Interviewer: The starting design is a nanobody against the flavoprotein WrbA from Pseudomonadota.

Target: MNDILVLFHSNYGNTRSLAELIAQGINSVTPMTARIRTVPENDGKNLNDKYPLVSMEDFAECLGLALGSPTRFGNMSAPMKSCIDQTSPLWIKGTLVGKPVIVFTSTSSLHGGQESTLLSMMLPLLHHGMIILGIPSTEDELSSTSSGGTPYGVSHYAGATSRNPITTEERNLCLSQGKRLAKITKKLFLD

Starting nanobody: EVQLLESGGGEVQPGGSLRLSCAASGFTFSDYFMSWYRQAPGKQREWVSTISLFDVKLYAESVKGRFTISRDNAKNTLYLQMSSLRAEDTAVYYCAKDKVRVTGSPSDYEEYWGQGTLVTVKP

Here is the predicted structure of the unmutated complex.
């Protein structure tokens, strides 16, 4: 099994769209396969019900991770944080140590915490001993974007109504980051 | 059980348009990413386009702006609208069920391919 977990929380579909683009990037790298999962809302509902809710087995079985959340006051969403808090048994066992990870986010405002959310999402991943991957400066879209896109991870500026389309730059960064994560995961565990 | 039947191919002049269809059966169509591939004579099969569960669309650079992928989950049908066709687009076009893991079923790992439909763009 050569799966990379793509785990997201999304209220309006924006973070979900980024997850689906990253998954396509992962799948372009043979033999890696994207495994897409979501988290329950605070009330237990699955708003993204075409995708299963994540299990601890998903974290353990997968060789890499792409973790995505909308911005909430410069941090990940409460549903995603709750999921991460439940991974403490994996932390005790060191289950995620040495696995590569990328982070991604969406925001309703351009200065609404894209970078702070990405950076704060990295903190528990560092506690787990994961290898965090940024977006290298050689990606032309980082310099050309007027919307989402950061060295810390992919972002989408969804606008105040959460309806801005994903830009070409944001889309290309998702694809390249999915490919980058998959290539590095392959090198670490299969090559 | 999985069946993918492509149609809509044919001969066309440069700059012309065609719409390819793929009728799918034997699986829950709406649960899978779906793709188009093509194979020119004497060449390796190459990826053309993919569409996700929530209609996030991706295209090979060689077809971007000219081809449009779409799906109709009610009809279990995948489409490829091709425009501004060029001689280098001449190929057999294949519909494929992608391997993105959604259900957790062993079938998520299996790619399935149709028999293809020939598109010929006359020089």
């Amino acid at each position: 099994m050569n799966d990379i977990l793509v785990l997201f929380h999304s209220n309006y579909g924006n973070t979900r769209s980024l997850a689906e683009l990253i998954a396509q990037g992962i799948n372009s790298v043979t033999p890696m396969t994207a495994r897409i999962r979501t988290v329950p809302e605070n009330d237990g509902k699955n708003l993204n019900d075409k995708y299963p809710l994540v299990s601890m087995e998903d974290f353990a079985e997968c060789l890499g991770l792409a973790l995505g959340s909308p911005t909430r006051f410069g941090n990940m969403s409460a549903p995603m944080k709750s999921c991460i808090d439940q991974t403490s048994p994996l932390w005790i066992k060191g289950t995620l140590v040495g696995k590569p990870v990328i982070v991604f986010t969406s925001t309703s405002s351009l200065h609404g915490g894209q970078e702070s959310t990405l950076l704060s999402m990295m903190l528990p991943l560092l506690h787990h001993g994961m290898i965090i991957l940024g977006i290298p400066s050689t990606e032309d879209e980082l310099s050309s974007t007027s919307s989402g896109g950061t060295p810390y991870g992919v972002s989408h500026y969804a606008g105040a109504t959460s309806r801005n389309p994903i830009t070409t730059e944001e889309r290309n960064l998702c694809l390249s980051q999915g490919k980058r994560l998959a290539k590095i995961t392959k090198k670490l565990f299969l090559d | 059980e999985v069946q993918l039947l492509e149609s809509g191919g044919g001969e066309v002049q440069p700059g012309g348009s065609l719409r390819l269809s793929c009728a799918a059966s034997g699986f829950t169509f709406s649960d899978y990413f779906m793709s188009w591939y093509r194979q020119a004579p004497g060449k390796q099969r190459e990826w053309v386009s993919t569409i996700s569960l929530f209609d996030v669309k991706l295209y090979a650079e060689s077809v971007k702006g000219r081809f449009t992928i779409s799906r109709d989950n009610a009809k279990n049908t995948l489409y490829l609208q091709m425009s501004s066709l060029r001689a280098e687009d001449t190929a057999v076009y294949y519909c494929a069920k992608d391997k993105v893991r959604v259900t957790g079923s062993p079938s998520d790992y299996e790619e399935y391919w149709g028999q293809g439909t020939l598109v010929t763009v006359k020089p």

How does it sit on the target?

Designer: Structures and effects alike come from computer prediction, with no lab measurement. Numbering is sequential along each chain, not an antibody scheme.

The nanobody's CDR2 lies against a helical stretch of the target from Arg16 to Gln24 and reaches a loop carrying Lys50 and Tyr51. Binder Phe33, in CDR1, rests on target Glu20, Gln24 and Ile36. CDR3 meets target Asn27 and the strand from Thr33 to Arg37. Each mutant is compared with the parent sequence, meaning the best design so far.

Interviewer: What does S52A do in CDR2?

Designer: It is predicted to impair binding severely. Binder Ser52 packs against target Glu20 and hydrogen-bonds to it. Alanine lacks the hydroxyl, and the mutant has no reliable pose, which suggests that this bond matters.

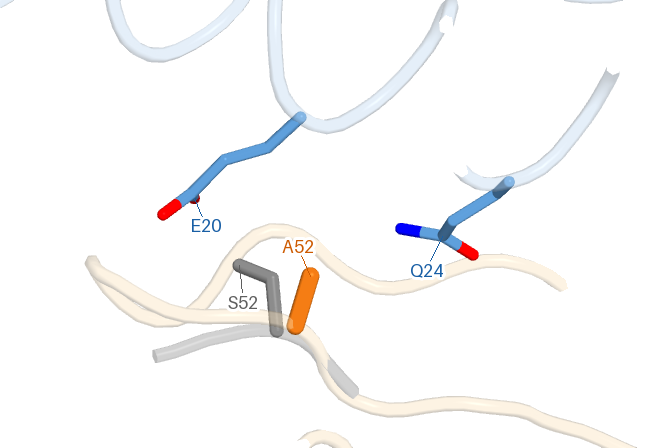
S52A overlaid on the parent pose, with the old side chain gray, the new one orange, and target Glu20 and Gln24 blue. Throughout, dashed lines are the polar contacts of just the one model drawn; the text counts only contacts that most of the models share.

Interviewer: And L53R, next door?

Designer: Predicted binding is much worse. Binder Leu53 lies against target Lys50 and Tyr51, whereas the arginine mutant cannot be placed with confidence. A longer, positive side chain probably fits poorly beside that lysine.

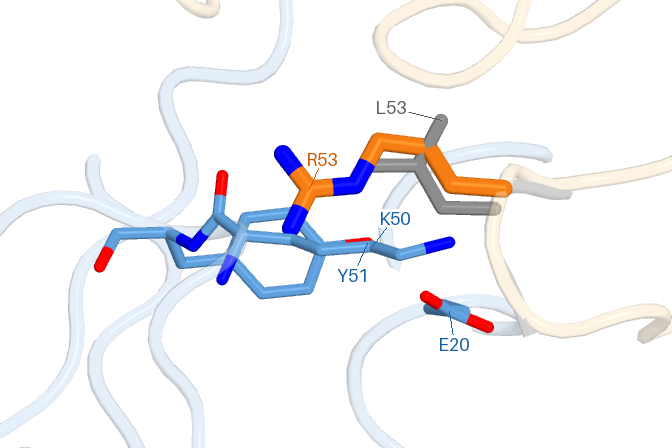
L53R on the parent pose, with target Glu20, Lys50 and Tyr51.

Interviewer: How does K99E fare in CDR3?

Designer: This change is predicted to impair binding greatly. Binder Lys99 only grazes target Asn27, Met32 and Thr33, yet reversing its charge leaves the pose uncertain. Those light contacts do not explain so large an effect.

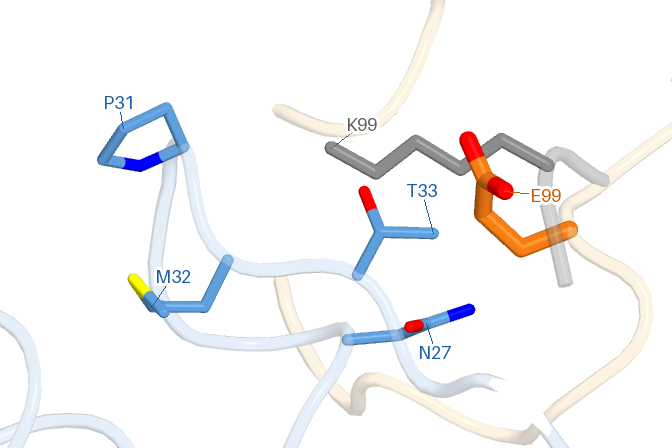
K99E overlaid near target Asn27, Met32 and Thr33.

Interviewer: What about V102L?

Designer: Modelled binding falls sharply. Binder Val102 sits against target Tyr51, and no dependable pose emerges with leucine. Both are hydrophobic, so the extra length or different branching may be the difficulty.

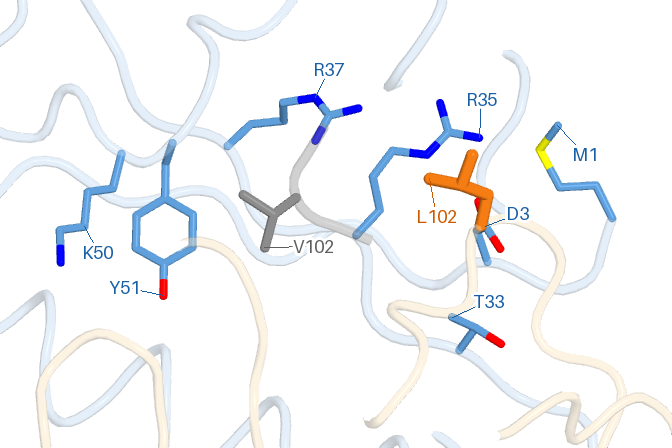
V102L on the parent pose, with target residues including Arg35, Arg37 and Tyr51.

Interviewer: What happens with V100E?

Designer: A large loss of binding is predicted. Binder Val100 makes a hydrophobic contact with Ile36 on the target strand. The mutant's placement is unresolved, but glutamate would plausibly be costly to shield from water there.

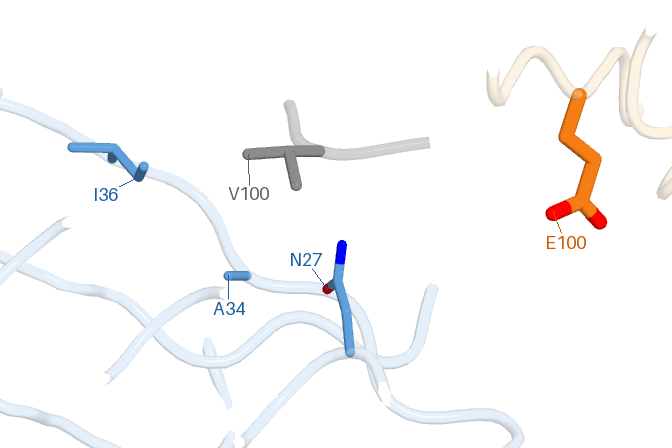
V100E overlaid beside target Asn27, Ala34 and Ile36.

Interviewer: And V56W, in CDR2?

Designer: It is expected to impair binding badly. Binder Val56 nestles against Ser17, Glu20 and Leu21 on the target helix. Tryptophan yields no convincing pose, perhaps because its double ring needs more room than the helix leaves.

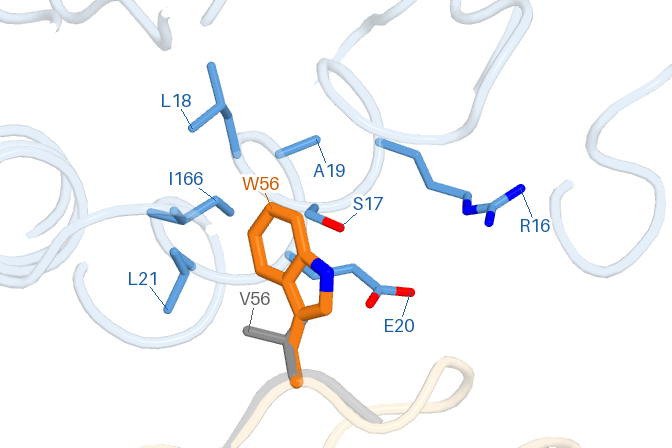
V56W on the parent pose, with target residues including Ser17, Glu20 and Leu21.

Interviewer: What does V100Q do?

Designer: Predicted binding is far weaker, and no clear pose replaces the packing of binder Val100 on target Ile36. Glutamine is neutral, so charge alone cannot explain both mutants here. The position seems to prefer something compact and nonpolar.

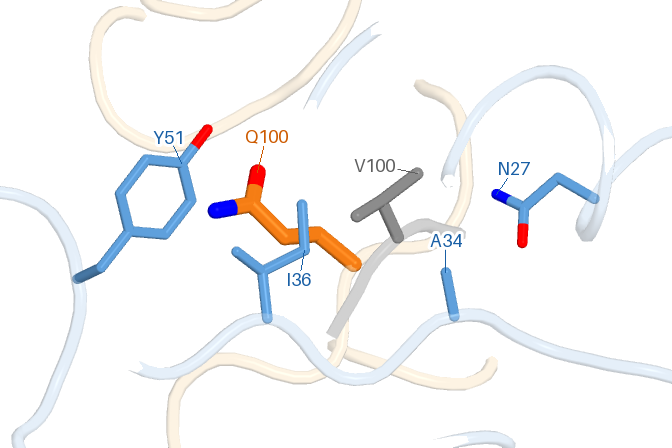
V100Q overlaid near target Asn27, Ala34, Ile36 and Tyr51.

Interviewer: How about L53F?

Designer: The change is predicted to impair binding heavily. Phenylalanine keeps the hydrophobic character that binder Leu53 offers target Lys50 and Tyr51, yet the pose becomes uncertain. Taken with arginine, this suggests that leucine's size and shape matter.

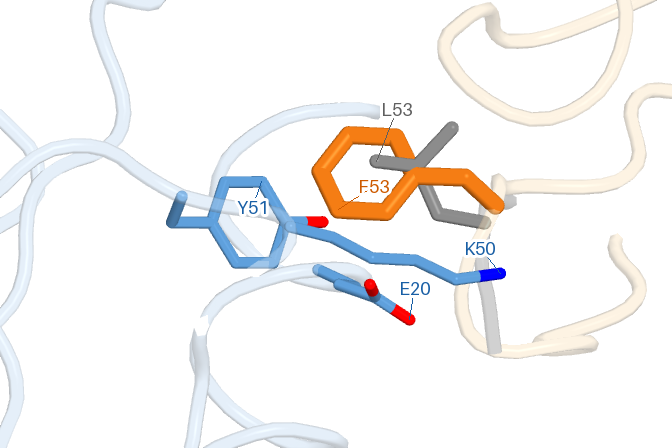
L53F on the parent pose, with target Glu20, Lys50 and Tyr51.

Interviewer: And K57V, also in CDR2?

Designer: It is predicted to improve binding, and this mutant becomes the parent sequence. Binder residue 57 hydrogen-bonds to target Arg171 through its backbone both before and after, so the contacts do not explain the gain. Removing a positive charge in the arginine's neighborhood might help, or valine might steady the backbone.

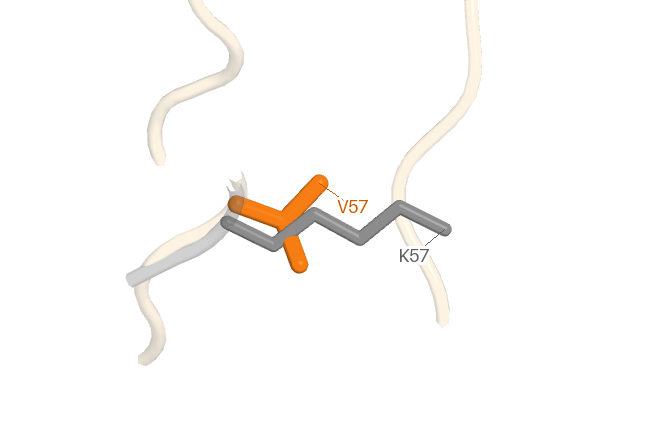
K57V in close-up, with no target residue near enough to be drawn.

Interviewer: What does G104D do in CDR3?

Designer: Predicted binding is essentially unchanged. Binder Gly104 only brushes target Arg37, while aspartate forms a salt bridge with it. The attraction may just repay the cost of pulling water off both charges. The change is not carried forward.

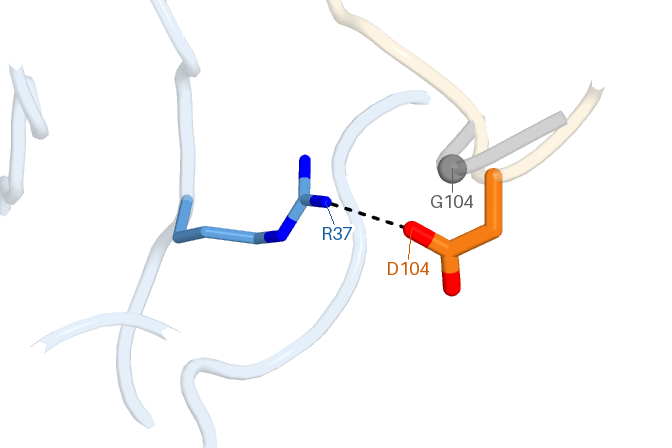
G104D beside target Arg37.

Interviewer: How does S52R fare?

Designer: Binding is predicted to suffer greatly. Arginine could in principle pair with target Glu20, the partner of binder Ser52, but no trustworthy pose results. Together with alanine, it suggests a need for both small size and a hydrogen bond.

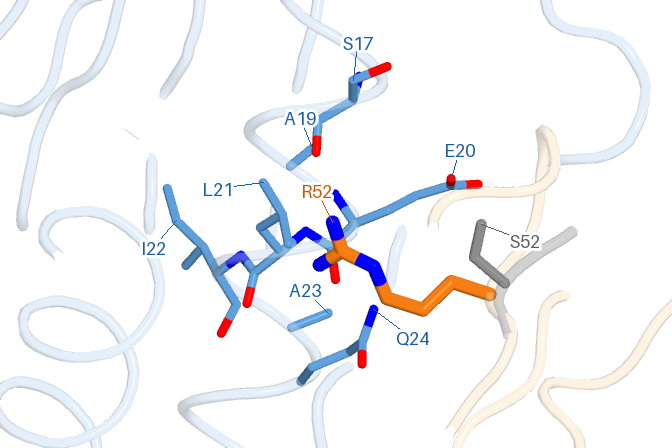
S52R overlaid among target residues including Glu20, Leu21 and Gln24.

Interviewer: What about D98H, in CDR3?

Designer: It is predicted to impair binding substantially. Binder Asp98 hydrogen-bonds to Asn27 on the target helix, and with histidine the placement is in doubt. The bulkier ring may be unable to reproduce that bond's geometry.

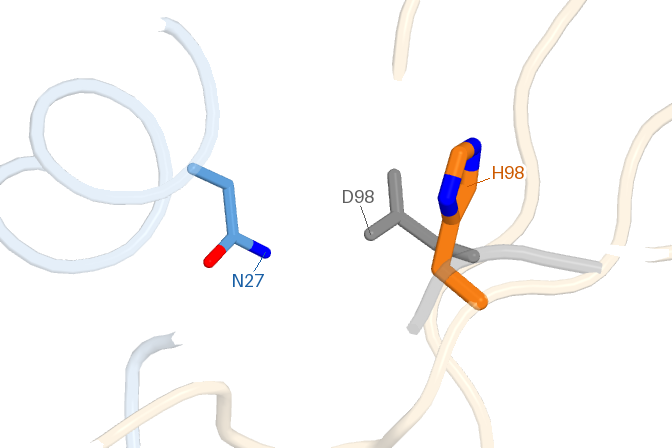
D98H on the parent pose, with target Asn27.

Interviewer: And L58W?

Designer: Computed binding drops steeply. Binder Leu58, in CDR2, contacts the target's helical residues Gln24 and Leu175. The tryptophan mutant has no well-defined pose, possibly because its broad, rigid ring cannot fit where leucine does.

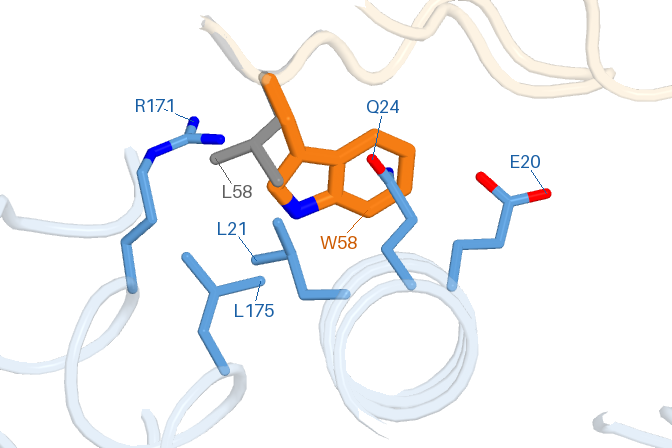
L58W overlaid near target residues including Gln24, Arg171 and Leu175.

Interviewer: What happens with F54M?

Designer: The prediction is a major loss of binding. Binder Phe54 spans Arg16 and Glu20 on the target helix and Lys50 and Tyr51 on the loop. Methionine leaves the pose unsettled, and its flexible chain probably cannot replace the flat ring.

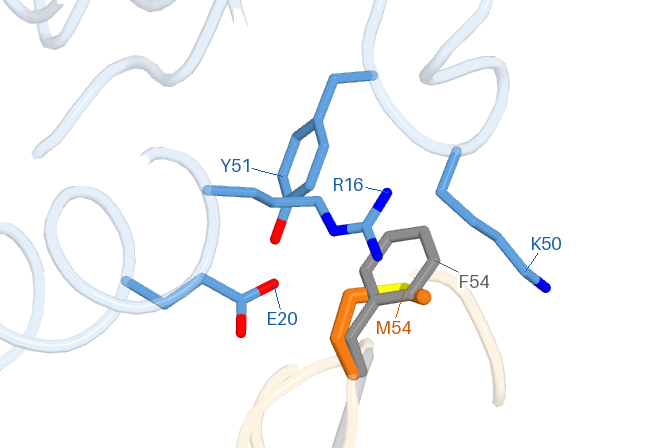
F54M with target Arg16, Glu20, Lys50 and Tyr51.

Interviewer: And F54Y?

Designer: This is predicted to improve binding, and it joins K57V in the parent sequence. Binder Tyr54 keeps the ring's packing partners and adds target Asn48. It also hydrogen-bonds to the backbone of target Asp49 and Lys50, while its own backbone bonds to target Glu20. The added hydroxyl likely fastens the ring to the loop.

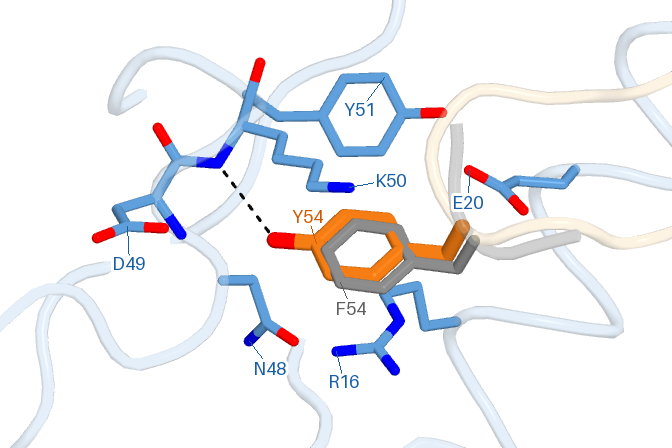
F54Y with target Arg16, Glu20, Asn48, Asp49, Lys50 and Tyr51.

Interviewer: What does L53W do?

Designer: It is expected to impair binding severely. In the current parent sequence, Leu53 rests on target Lys50 and Tyr51 and makes a backbone hydrogen bond to that lysine. Tryptophan gives no reliable pose, consistent with the other larger replacements here.

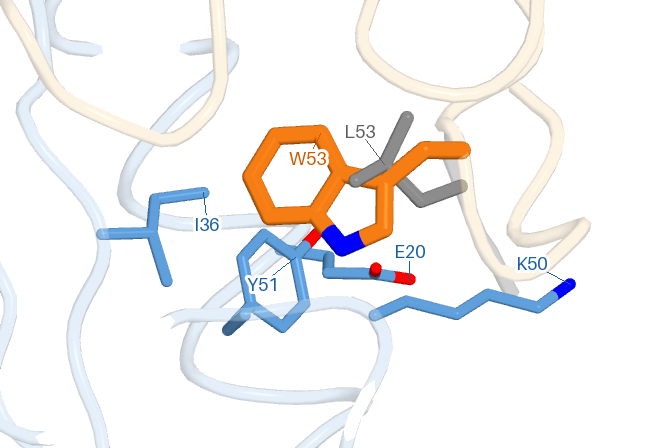
L53W on the parent pose, with target Glu20, Ile36, Lys50 and Tyr51.

Interviewer: How about L58Y?

Designer: Predicted binding is far poorer. Binder Tyr58 trades leucine's contacts with target Gln24 and Leu175 for a hydrogen bond to Glu20 and packing against Leu21. Elsewhere, binder Tyr54 gains a bond to the backbone of target Asn48. However, binder Phe33 loses its packing on target Ile36, binder Ser52 its packing on target Glu20, and binder Leu53 its backbone bond to target Lys50. Accommodating the ring appears to disturb the wider interface, outweighing the new bonds.

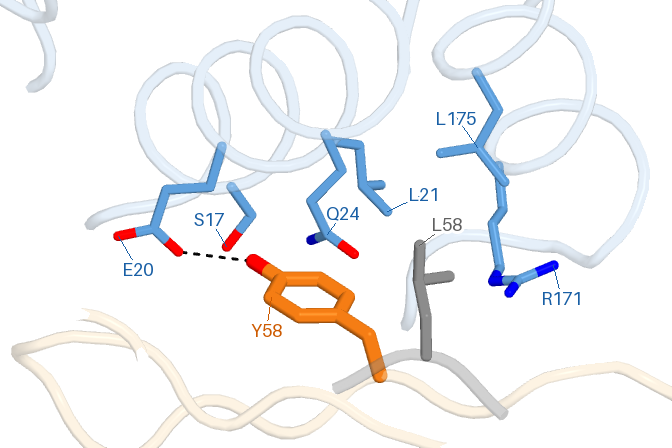
L58Y with target residues including Glu20, Leu21, Gln24 and Leu175.

Interviewer: And G104V?

Designer: It is predicted to impair binding greatly. Binder Gly104 has no persistent target contact in this parent sequence, and the mutant's pose is uncertain, so contacts offer no explanation. Since aspartate is tolerated, valine's branched, nonpolar side chain may upset the shape of CDR3.

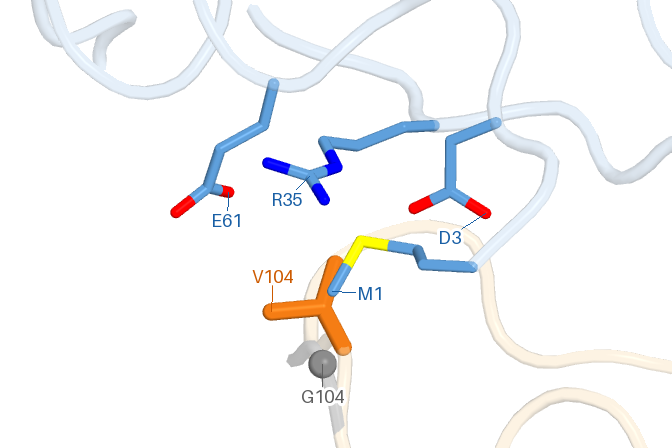
G104V overlaid near target Met1, Asp3, Arg35 and Glu61.

Interviewer: Which design ranks best overall?

Designer: The one carrying K57V and F54Y. Its predicted binding is far better than the starting design's, though confidence in the modelled interface is only moderate.

Its sequence is: EVQLLESGGGEVQPGGSLRLSCAASGFTFSDYFMSWYRQAPGKQREWVSTISLYDVVLYAESVKGRFTISRDNAKNTLYLQMSSLRAEDTAVYYCAKDKVRVTGSPSDYEEYWGQGTLVTVKP

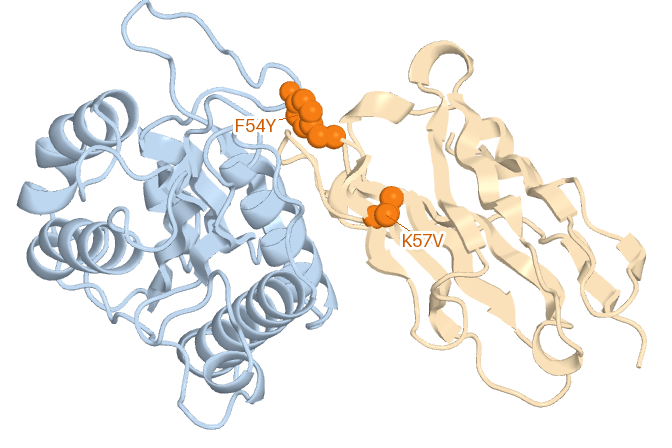
The whole final complex, with the target pale blue, the binder pale orange, and the K57V and F54Y side chains as orange spheres.

Interviewer: So what does this target want from a binder?

Designer: The predictions favor a closely fitted CDR2 bridging the target's helix and loop. On the binder, that means a small hydrogen-bonding serine at 52 for target Glu20, leucine at 53 for target Lys50 and Tyr51, and an aromatic ring at 54, preferably tyrosine to reach the loop backbone. Binder positions 56 and 58 favor modest aliphatic side chains against the helical surface. At 57, where the backbone makes the contact, valine ranks above lysine.

In CDR3, they favor Asp98 for target Asn27, lysine over glutamate at 99, and compact valines at 100 and 102 for target Ile36 and Tyr51. Binder Phe33, Thr50 and Tyr109 also contribute contacts, but their preferences are untested.

They argue against extra bulk at binder positions 52, 53, 56, 58 and 102, histidine at 98, longer polar side chains at 100, valine at 104, and losing the hydroxyl at 52 or the ring at 54. A new salt bridge or hydrogen bond is not enough by itself, and the predictions favor keeping the existing packing intact when adding one.